Fitting a nanobody to a Penicillium phosphotransferase

The site poses a problem of mixed chemistry: a helix displays oily and polar side chains together, with loops alongside. A binder must cover the oily surface while finding partners for any polar groups it takes out of water. The target is a phosphotransferase enzyme family protein from Penicillium, possibly a single domain of it. All structures and outcomes here are computed, and none has been tested by experiment.

Target: MLFPFPYYRDAVQLPGPLPDQVEIEQATRTLPKSSDYGGRLVVIRDKYVVKYGPLVTENEGYALLFIENQLKTAAPRLYAMYRHRDTLYIVMEYISSISLRDGVAFAHGGK

Starting nanobody: QVQLQESGGGLVQAGGSLRLSCAASGNISSFDILGWYRQAPGKEREFVASIIPRDLTIYADSVKGRFTISRDNAKNTVYLQMNSLKPEDTAVYYCAVGRLRPGGGRGGMDYWGQGTQVTVSS

Folding the sequences together gives this model.
Amino acid sequence: MLFPFPYYRDAVQLPGPLPDQVEIEQATRTLPKSSDYGGRLVVIRDKYVVKYGPLVTENEGYALLFIENQLKTAAPRLYAMYRHRDTLYIVMEYISSISLRDGVAFAHGGK
Amino acid sequence: QVQLQESGGGLVQAGGSLRLSCAASGNISSFDILGWYRQAPGKEREFVASIIPRDLTIYADSVKGRFTISRDNAKNTVYLQMNSLKPEDTAVYYCAVGRLRPGGGRGGMDYWGQGTQVTVSS
């Protein structure tokens, strides 16, 4: 299967400009994590959740797209997924009414 | 244009196993989503299992731990290994292939097989 990486959602479908590396790395608002994957889960402008770190994998990004495309469940939409200096960044929708302890686990529905 | 043909269905007692195969006439490597769906009488078709980019697998909660999806690109075939079968697994099982939409939004699968019946007796 072929799928483009990095992934960027069309700008007309975003709630505003994507956060840049400075804004992400300097973000002070974090969310609790249900597991230790060696990274950060930050909220930016009440519009974005960004998950990044050395143990973050592309699995979450592809699962979020699959859920949006094929399933009728409430889950964050993927906005961008890319590497910067060998670290994976997953930029997704902030949904204040959904538990974000581990957005990956909720989006995967378990394996 | 791709044609999909399922096989391997049949009658099995609860606790038993079946392996479904889906032979494709076209190249399955050109699709982002390889999947299995099922439809029981009087119910809507529901998702069972899929392979998505980077060979990641996703399962419906009801089959997780019991079913395994796999593929063989050389044989142009998708498989569903079904173990610990339950009567509620009784359905027509469909193979499907499609593309993951990078811009988001909902979409259907591009091609569907004709289905194979699986019946699990108690």

Numbering is sequential along each chain, with no antibody scheme. Every edit is to the binder, and each mutant is built on and compared with the running best, initially the starting nanobody.

The first mutant has glutamine in place of Leu100, a CDR3 residue resting against target Phe3, Leu65, Phe66 and Asn69. Briefly, what does this do to binding?

Prediction: It impairs it. No reliable bound arrangement emerges. A polar amide is probably a poor substitute for leucine in such an oily cluster.

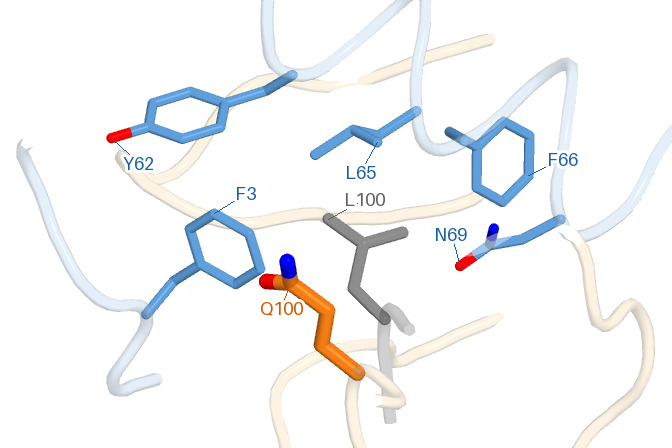
Glutamine in place of Leu100, overlaid on the earlier pose near target Phe3, Tyr62, Leu65, Phe66 and Asn69, with the old side chain gray, the new one orange and the target's residues blue. Each close-up shows one of several predicted models, with close polar atoms joined by dashes; the description keeps to bonds found in a majority of the models.

Take lysine in place of Asp32, which grazes target Met1, Leu2 and Phe3 from CDR1, with tyrosine in place of Arg101, which touches target Asn69 and hydrogen-bonds to it through the backbone. Does this mutant bind better?

Prediction: No, far worse. Its placement becomes uncertain. Either the charge reversal or the new ring in CDR3 could be responsible.

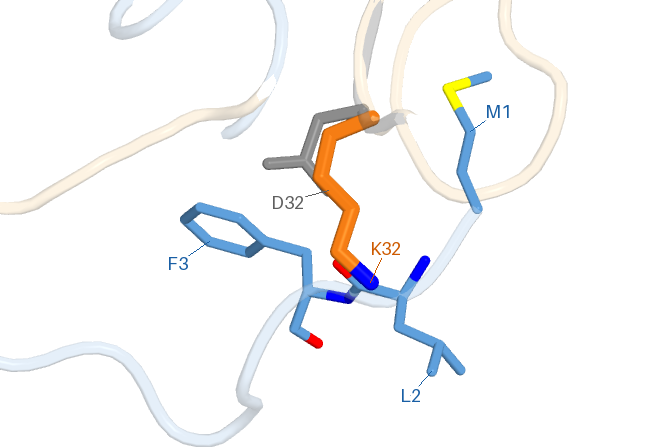
Lysine in place of Asp32, overlaid on the earlier pose near target Met1, Leu2 and Phe3.

Gly108 in CDR3 only brushes target Gln70. Claim: tyrosine in place of Gly108 makes a better binder. Agree or disagree?

Prediction: Disagree; it binds worse. The mutant finds no dependable pose. The ring may be awkward for this version of the loop, though so faint an original contact explains little.

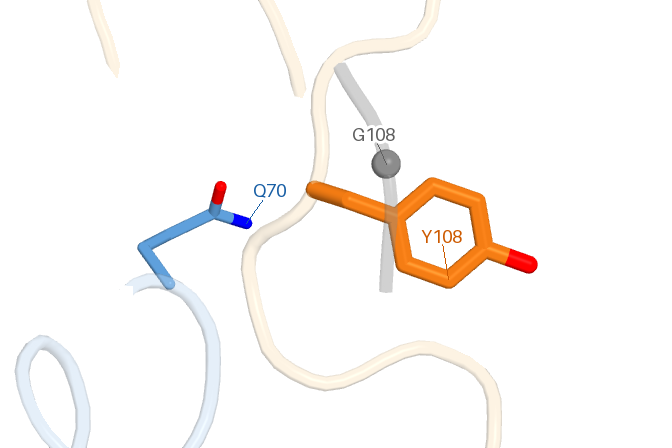
Tyrosine in place of Gly108, overlaid on the earlier pose near target Gln70.

Pro102 lies against target Phe3 and makes a backbone hydrogen bond to target Tyr7, while the Gly103 backbone bonds to target Arg9 and Gln13. With leucine in place of Pro102 and tyrosine in place of Gly103, is binding tighter or looser?

Prediction: Much looser. No convincing complex forms. Losing proline's rigidity or adding a ring might disturb these backbone bonds, but the two effects cannot be separated.

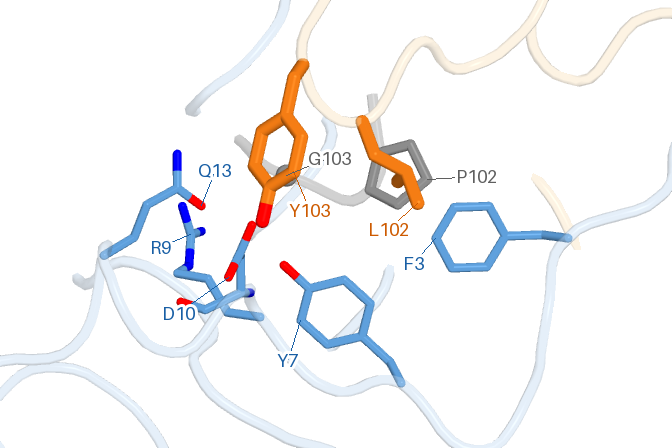
Leucine in place of Pro102 and tyrosine in place of Gly103, overlaid on the earlier pose near target Phe3, Tyr7, Arg9, Asp10 and Gln13.

Now pair phenylalanine in place of Pro102 with glutamine in place of Arg106, which bonds to the backbone of target Leu71 and leans on target Lys72. What is the effect on binding?

Prediction: It impairs it severely. The pose is again unresolved. Both mutants lacking Pro102 fare badly, suggesting that its ring shapes the loop, although each carries a second edit.

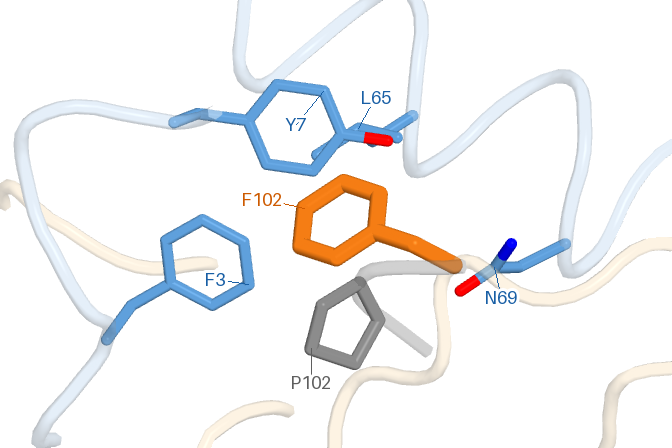
Phenylalanine in place of Pro102, overlaid on the earlier pose near target Phe3, Tyr7, Leu65 and Asn69.

The Gly105 backbone hydrogen-bonds to target Glu68 and Asn69, and that of Gly107 to target Asn69 and Gln70. Does the binder do better with methionine in place of Gly105 and isoleucine in place of Gly107?

Prediction: No, far worse. It has no settled position on the target. Glycine permits close approach and unusual backbone angles, which one or both positions may need.

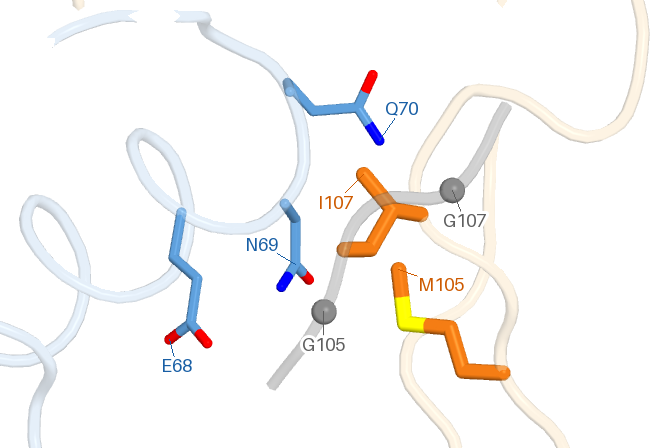
Methionine in place of Gly105 and isoleucine in place of Gly107, overlaid on the earlier pose near target Glu68, Asn69 and Gln70.

Ile58 in CDR2 sits against target Ala63 and Phe66. Claim: histidine in place of Ile58 improves on the running best. Agree or disagree?

Prediction: Disagree; it binds far worse. No trustworthy pose results. A rigid, polar ring probably suits this nonpolar stretch of helix poorly.

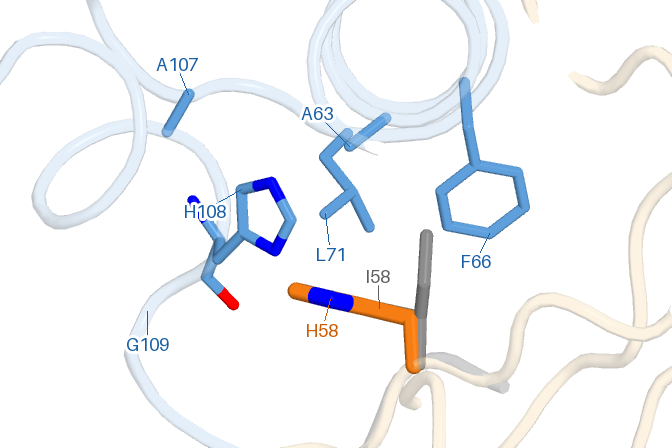
Histidine in place of Ile58, overlaid on the earlier pose near target Ala63, Phe66, Leu71 and residues 107 to 109.

Consider arginine in place of Gly103, whose backbone bonds to target Arg9 and Gln13. Does this mutant hold the target more tightly or more loosely?

Prediction: More tightly, and it becomes the running best. Arg103 keeps the Gln13 bond and forms a salt bridge with target Asp10, while the Arg9 bond and the contact of binder Leu100 with target Asn69 disappear. The position evidently has room for a flexible side chain, though the bridge need not be the cause of the gain.

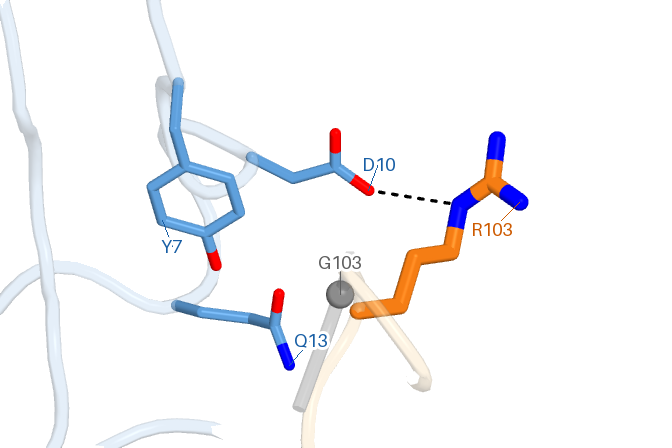
Arginine in place of Gly103, with target Tyr7, Asp10 and Gln13.

In CDR2, Pro53 touches target Phe3 and Tyr62, and Ile58 touches target Ala63 and Phe66. What do valine in place of Pro53 and methionine in place of Ile58 do to binding?

Prediction: They improve it greatly, and both join Arg103 in the running best. Val53 keeps only Tyr62, while Met58 extends its reach to target Ile67. Binder Asp55 gains a hydrogen bond to target Asn59 and Leu56 gains target Ala63, as binder Ile52 and Arg54 leave Tyr62. The loop seems to reseat, with pliable, nonpolar methionine plausibly fitting where histidine did not, but neither edit can be credited alone.

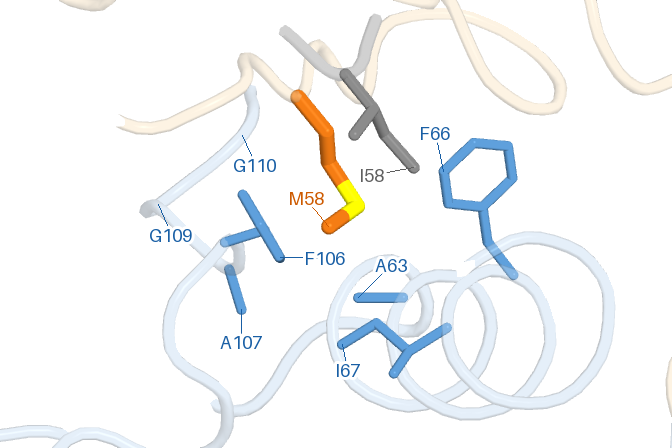
Methionine in place of Ile58, with target Ala63, Phe66, Ile67, Phe106, Ala107, Gly109 and Gly110.

Ser30 in CDR1 makes only glancing contact with target Leu2. Is binding better with threonine in place of Ser30?

Prediction: No, about the same, so serine stays. Thr30 makes a backbone-to-backbone hydrogen bond with target Met1. At the edge of the site, such a bond may merely replace one with water.

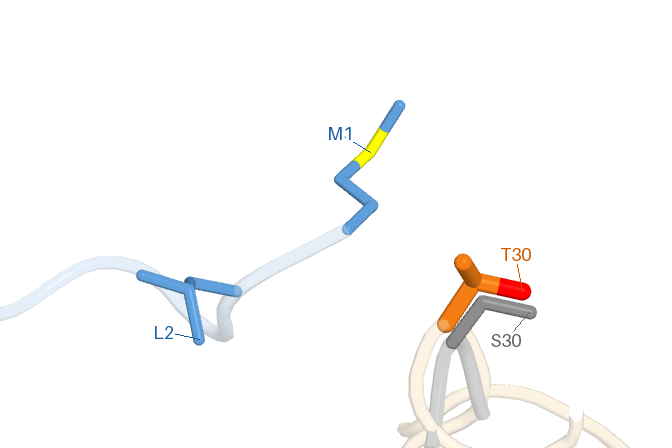
Threonine in place of Ser30, with target Met1 and Leu2.

Arg103 has its salt bridge to target Asp10 and its backbone bond to target Gln13. Claim: glutamate in place of Arg103 makes a better binder. Agree or disagree?

Prediction: Disagree; it is about equal, and arginine stays. The bridge goes and the backbone bond remains. Since opposite charges serve alike, the earlier gain probably owes more to a side chain steadying the backbone than to charge pairing.

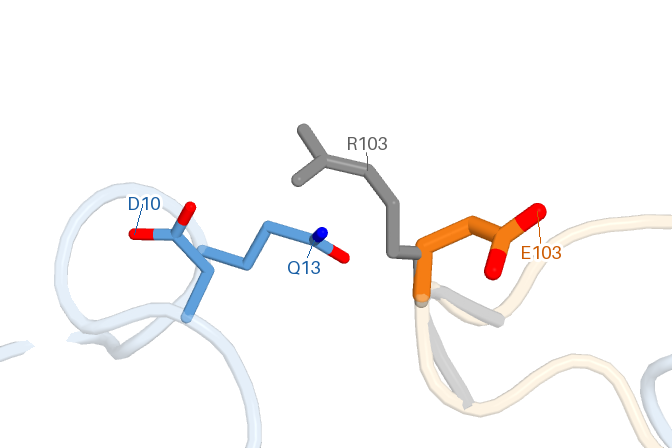
Glutamate in place of Arg103, with target Asp10 and Gln13.

In the running best, Asp32 rests on target Leu2. Does asparagine in place of Asp32 tighten or loosen binding?

Prediction: It tightens it, and the edit is carried forward. Asn32 hydrogen-bonds to the Leu2 backbone, and binder Leu34 now meets target Met1. A neutral amide can donate a hydrogen bond and probably costs less than a carboxylate to hold beside oily residues.

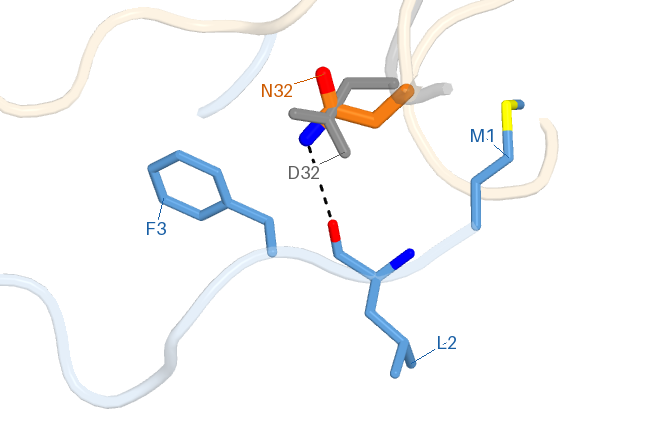
Asparagine in place of Asp32, with target Met1, Leu2 and Phe3.

Gly108 still just skims target Gln70. On the current running best, how does tyrosine in place of Gly108 affect binding?

Prediction: It has no real effect, and glycine stays. Tyr108 also skims Gln70, while binder Asn32, Leu34 and Gly107 lose their links to target Leu2, Met1 and Gln70, respectively. The contacts do not explain the tie. This edit hurt the starting design, so tolerance appears to depend on the rest of the binder.

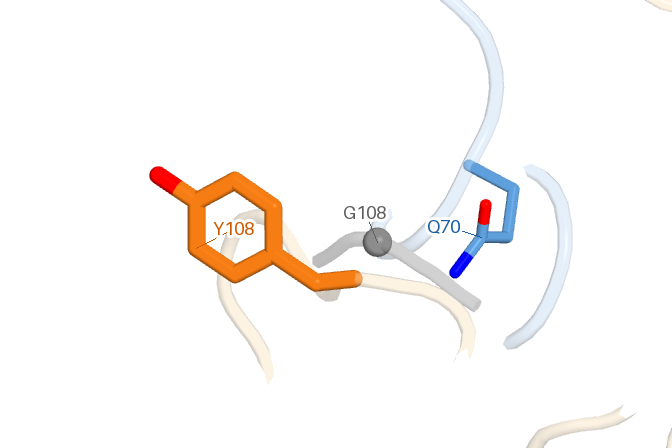
Tyrosine in place of Gly108, with target Gln70.

Leu34 in CDR1 lies against target Met1. Does the binder do better with methionine in place of Leu34?

Prediction: No, about the same, so leucine is retained. Met34 makes no lasting contact with the target, suggesting that touching Met1 is worth little.

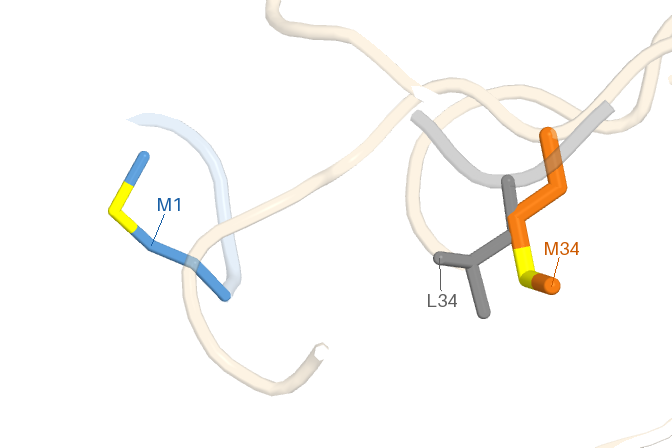
Methionine in place of Leu34, with target Met1.

Ile52 in CDR2 presses on target Phe66. Claim: tyrosine in place of Ile52 beats the running best. Agree or disagree?

Prediction: Disagree; it binds far worse. Tyr52 reaches target Tyr62, Ala63 and Phe66, and binder Arg103 comes against target Asp10. However, binder Asp55 loses target Asn59, Leu56 loses Ala63 and Leu34 loses Met1. The larger ring probably makes its contacts by displacing well-seated neighbors.

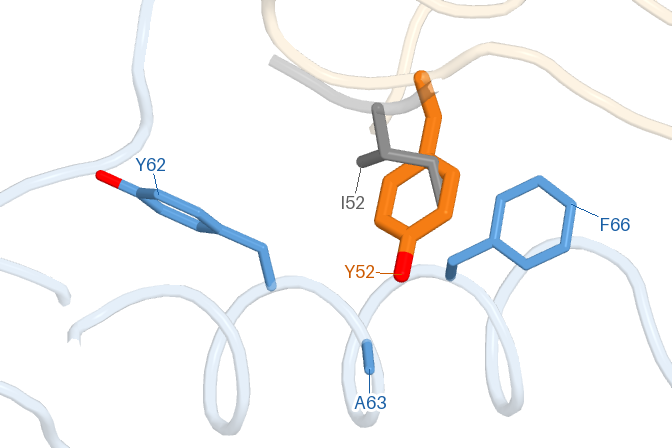
Tyrosine in place of Ile52, with target Tyr62, Ala63 and Phe66.

Leu56 covers target Asn59, Tyr62 and Ala63, while the Gly105 backbone bonds to target Glu68 and Asn69. With asparagine in place of Leu56 and alanine in place of Gly105, is binding tighter or looser?

Prediction: Much looser. Asn56 retains only Asn59, Ala105 retains only Asn69, and binder Asp55 loses its hydrogen bond. Reduced nonpolar cover and a crowded CDR3 turn are both plausible causes.

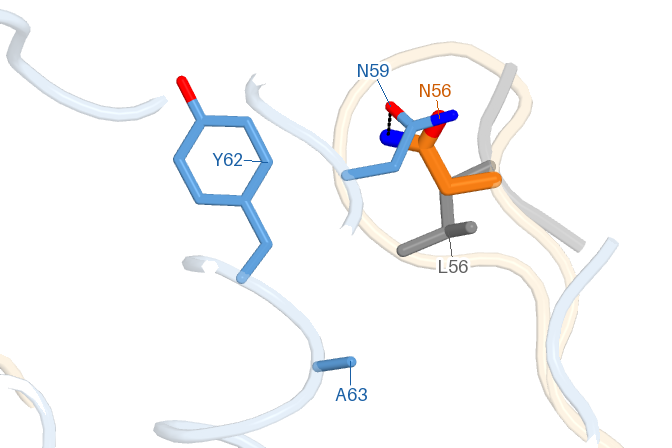
Asparagine in place of Leu56, with target Asn59, Tyr62 and Ala63.

Ser29 in CDR1 has no regular target partner, and Gly108 grazes target Gln70. What do leucine in place of Ser29 and serine in place of Gly108 do to binding?

Prediction: Essentially nothing, and neither is kept. Leu29 brushes target Met1 and Ser108 brushes Gln70. Both seem too peripheral here to bury much surface.

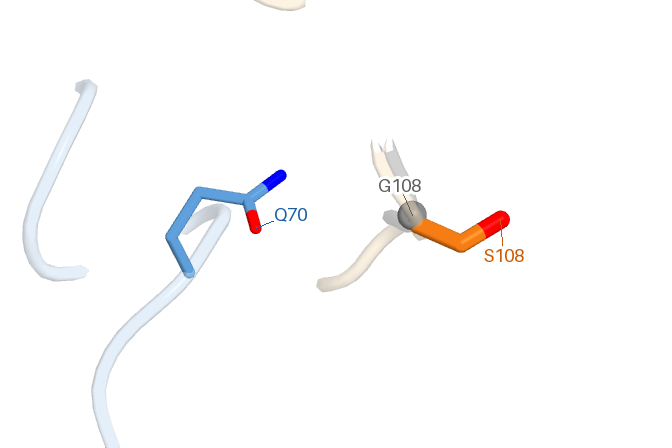
Serine in place of Gly108, with target Gln70.

Gly104 in CDR3 lightly touches target Arg9, Glu68 and Asn69. Is binding better with valine in place of Gly104?

Prediction: No, worse, so glycine stays. Val104 only grazes target Gln13. Binder Arg103 loses its bond to Gln13, Arg101 its packing against target Asn69, and Leu34 its touch on target Met1. A branched side chain probably distorts the turn.

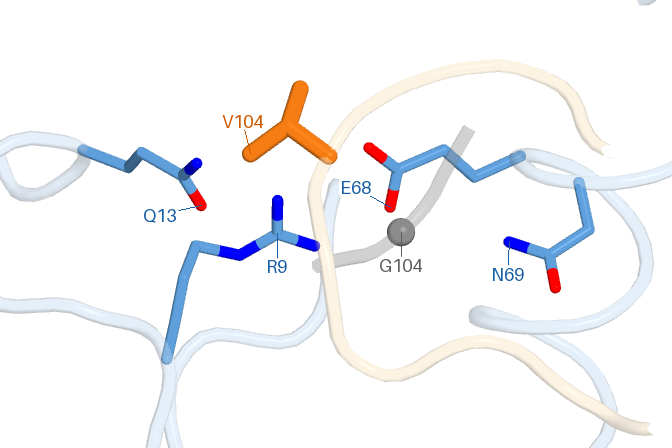
Valine in place of Gly104, with target Arg9, Gln13, Glu68 and Asn69.

Claim: glutamine in place of Gly104, at that same lightly touching position, makes a better binder. Agree or disagree?

Prediction: Disagree; it binds worse. The Gln104 backbone bonds to target Asn69 and binder Ser29 bonds to target Met1, but binder Arg103, Gly105 and Leu34 lose target Gln13, Glu68 and Met1, respectively. With both polar and nonpolar replacements doing harm, the turn likely depends on glycine's freedom.

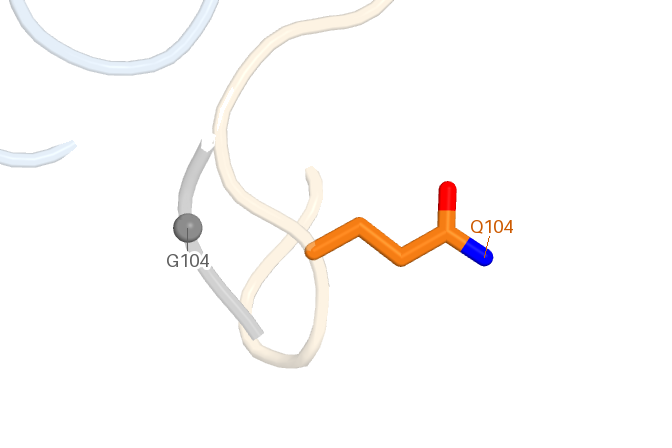
Glutamine in place of Gly104, with the old binder overlaid on the new pose and no target residue near enough to draw.

The best design overall carries asparagine in place of Asp32, valine in place of Pro53, methionine in place of Ile58 and arginine in place of Gly103. It has a confidently modelled interface and is predicted to bind far better than the start.

Final nanobody: QVQLQESGGGLVQAGGSLRLSCAASGNISSFNILGWYRQAPGKEREFVASIIVRDLTMYADSVKGRFTISRDNAKNTVYLQMNSLKPEDTAVYYCAVGRLRPRGGRGGMDYWGQGTQVTVSS

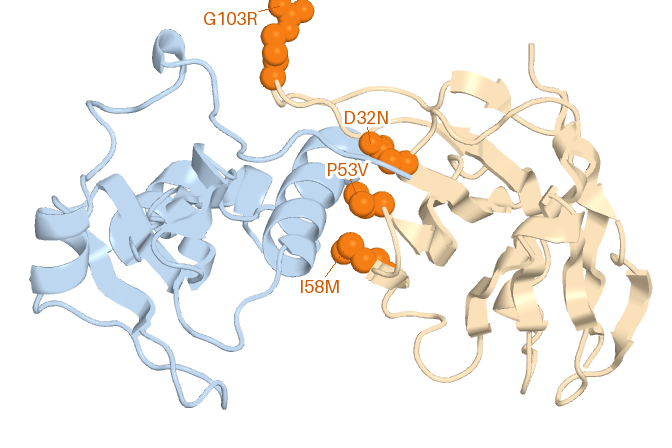
The whole final complex, with the target pale blue, the binder pale orange and the side chains that differ from the start as orange spheres.

The predictions favor nonpolar cover for the target helix around Tyr62, Ala63, Leu65, Phe66 and Ile67. Binder Leu100, Ile52 and Leu56 supply it, with Val53 and Met58 favored as a pair and Ile33 and Phe47 also meeting Phe66. Polar replacements at 58 or 100 and a bulky ring at 52 are disfavored.

For target Tyr7, Gln13, Glu68, Asn69 and Gln70, the predictions favor hydrogen bonds from the CDR3 backbone. That argues for keeping binder Gly104 and, on the weaker evidence of paired edits, Pro102, Gly105 and Gly107. Binder position 103 suits a long, flexible side chain of either charge, and position 32 a neutral amide beside target Leu2. Changes at binder positions 29, 30, 34 and 108 bring no predicted gain, and the main thing to avoid is a new contact made at the expense of the helix packing or the CDR3 turn.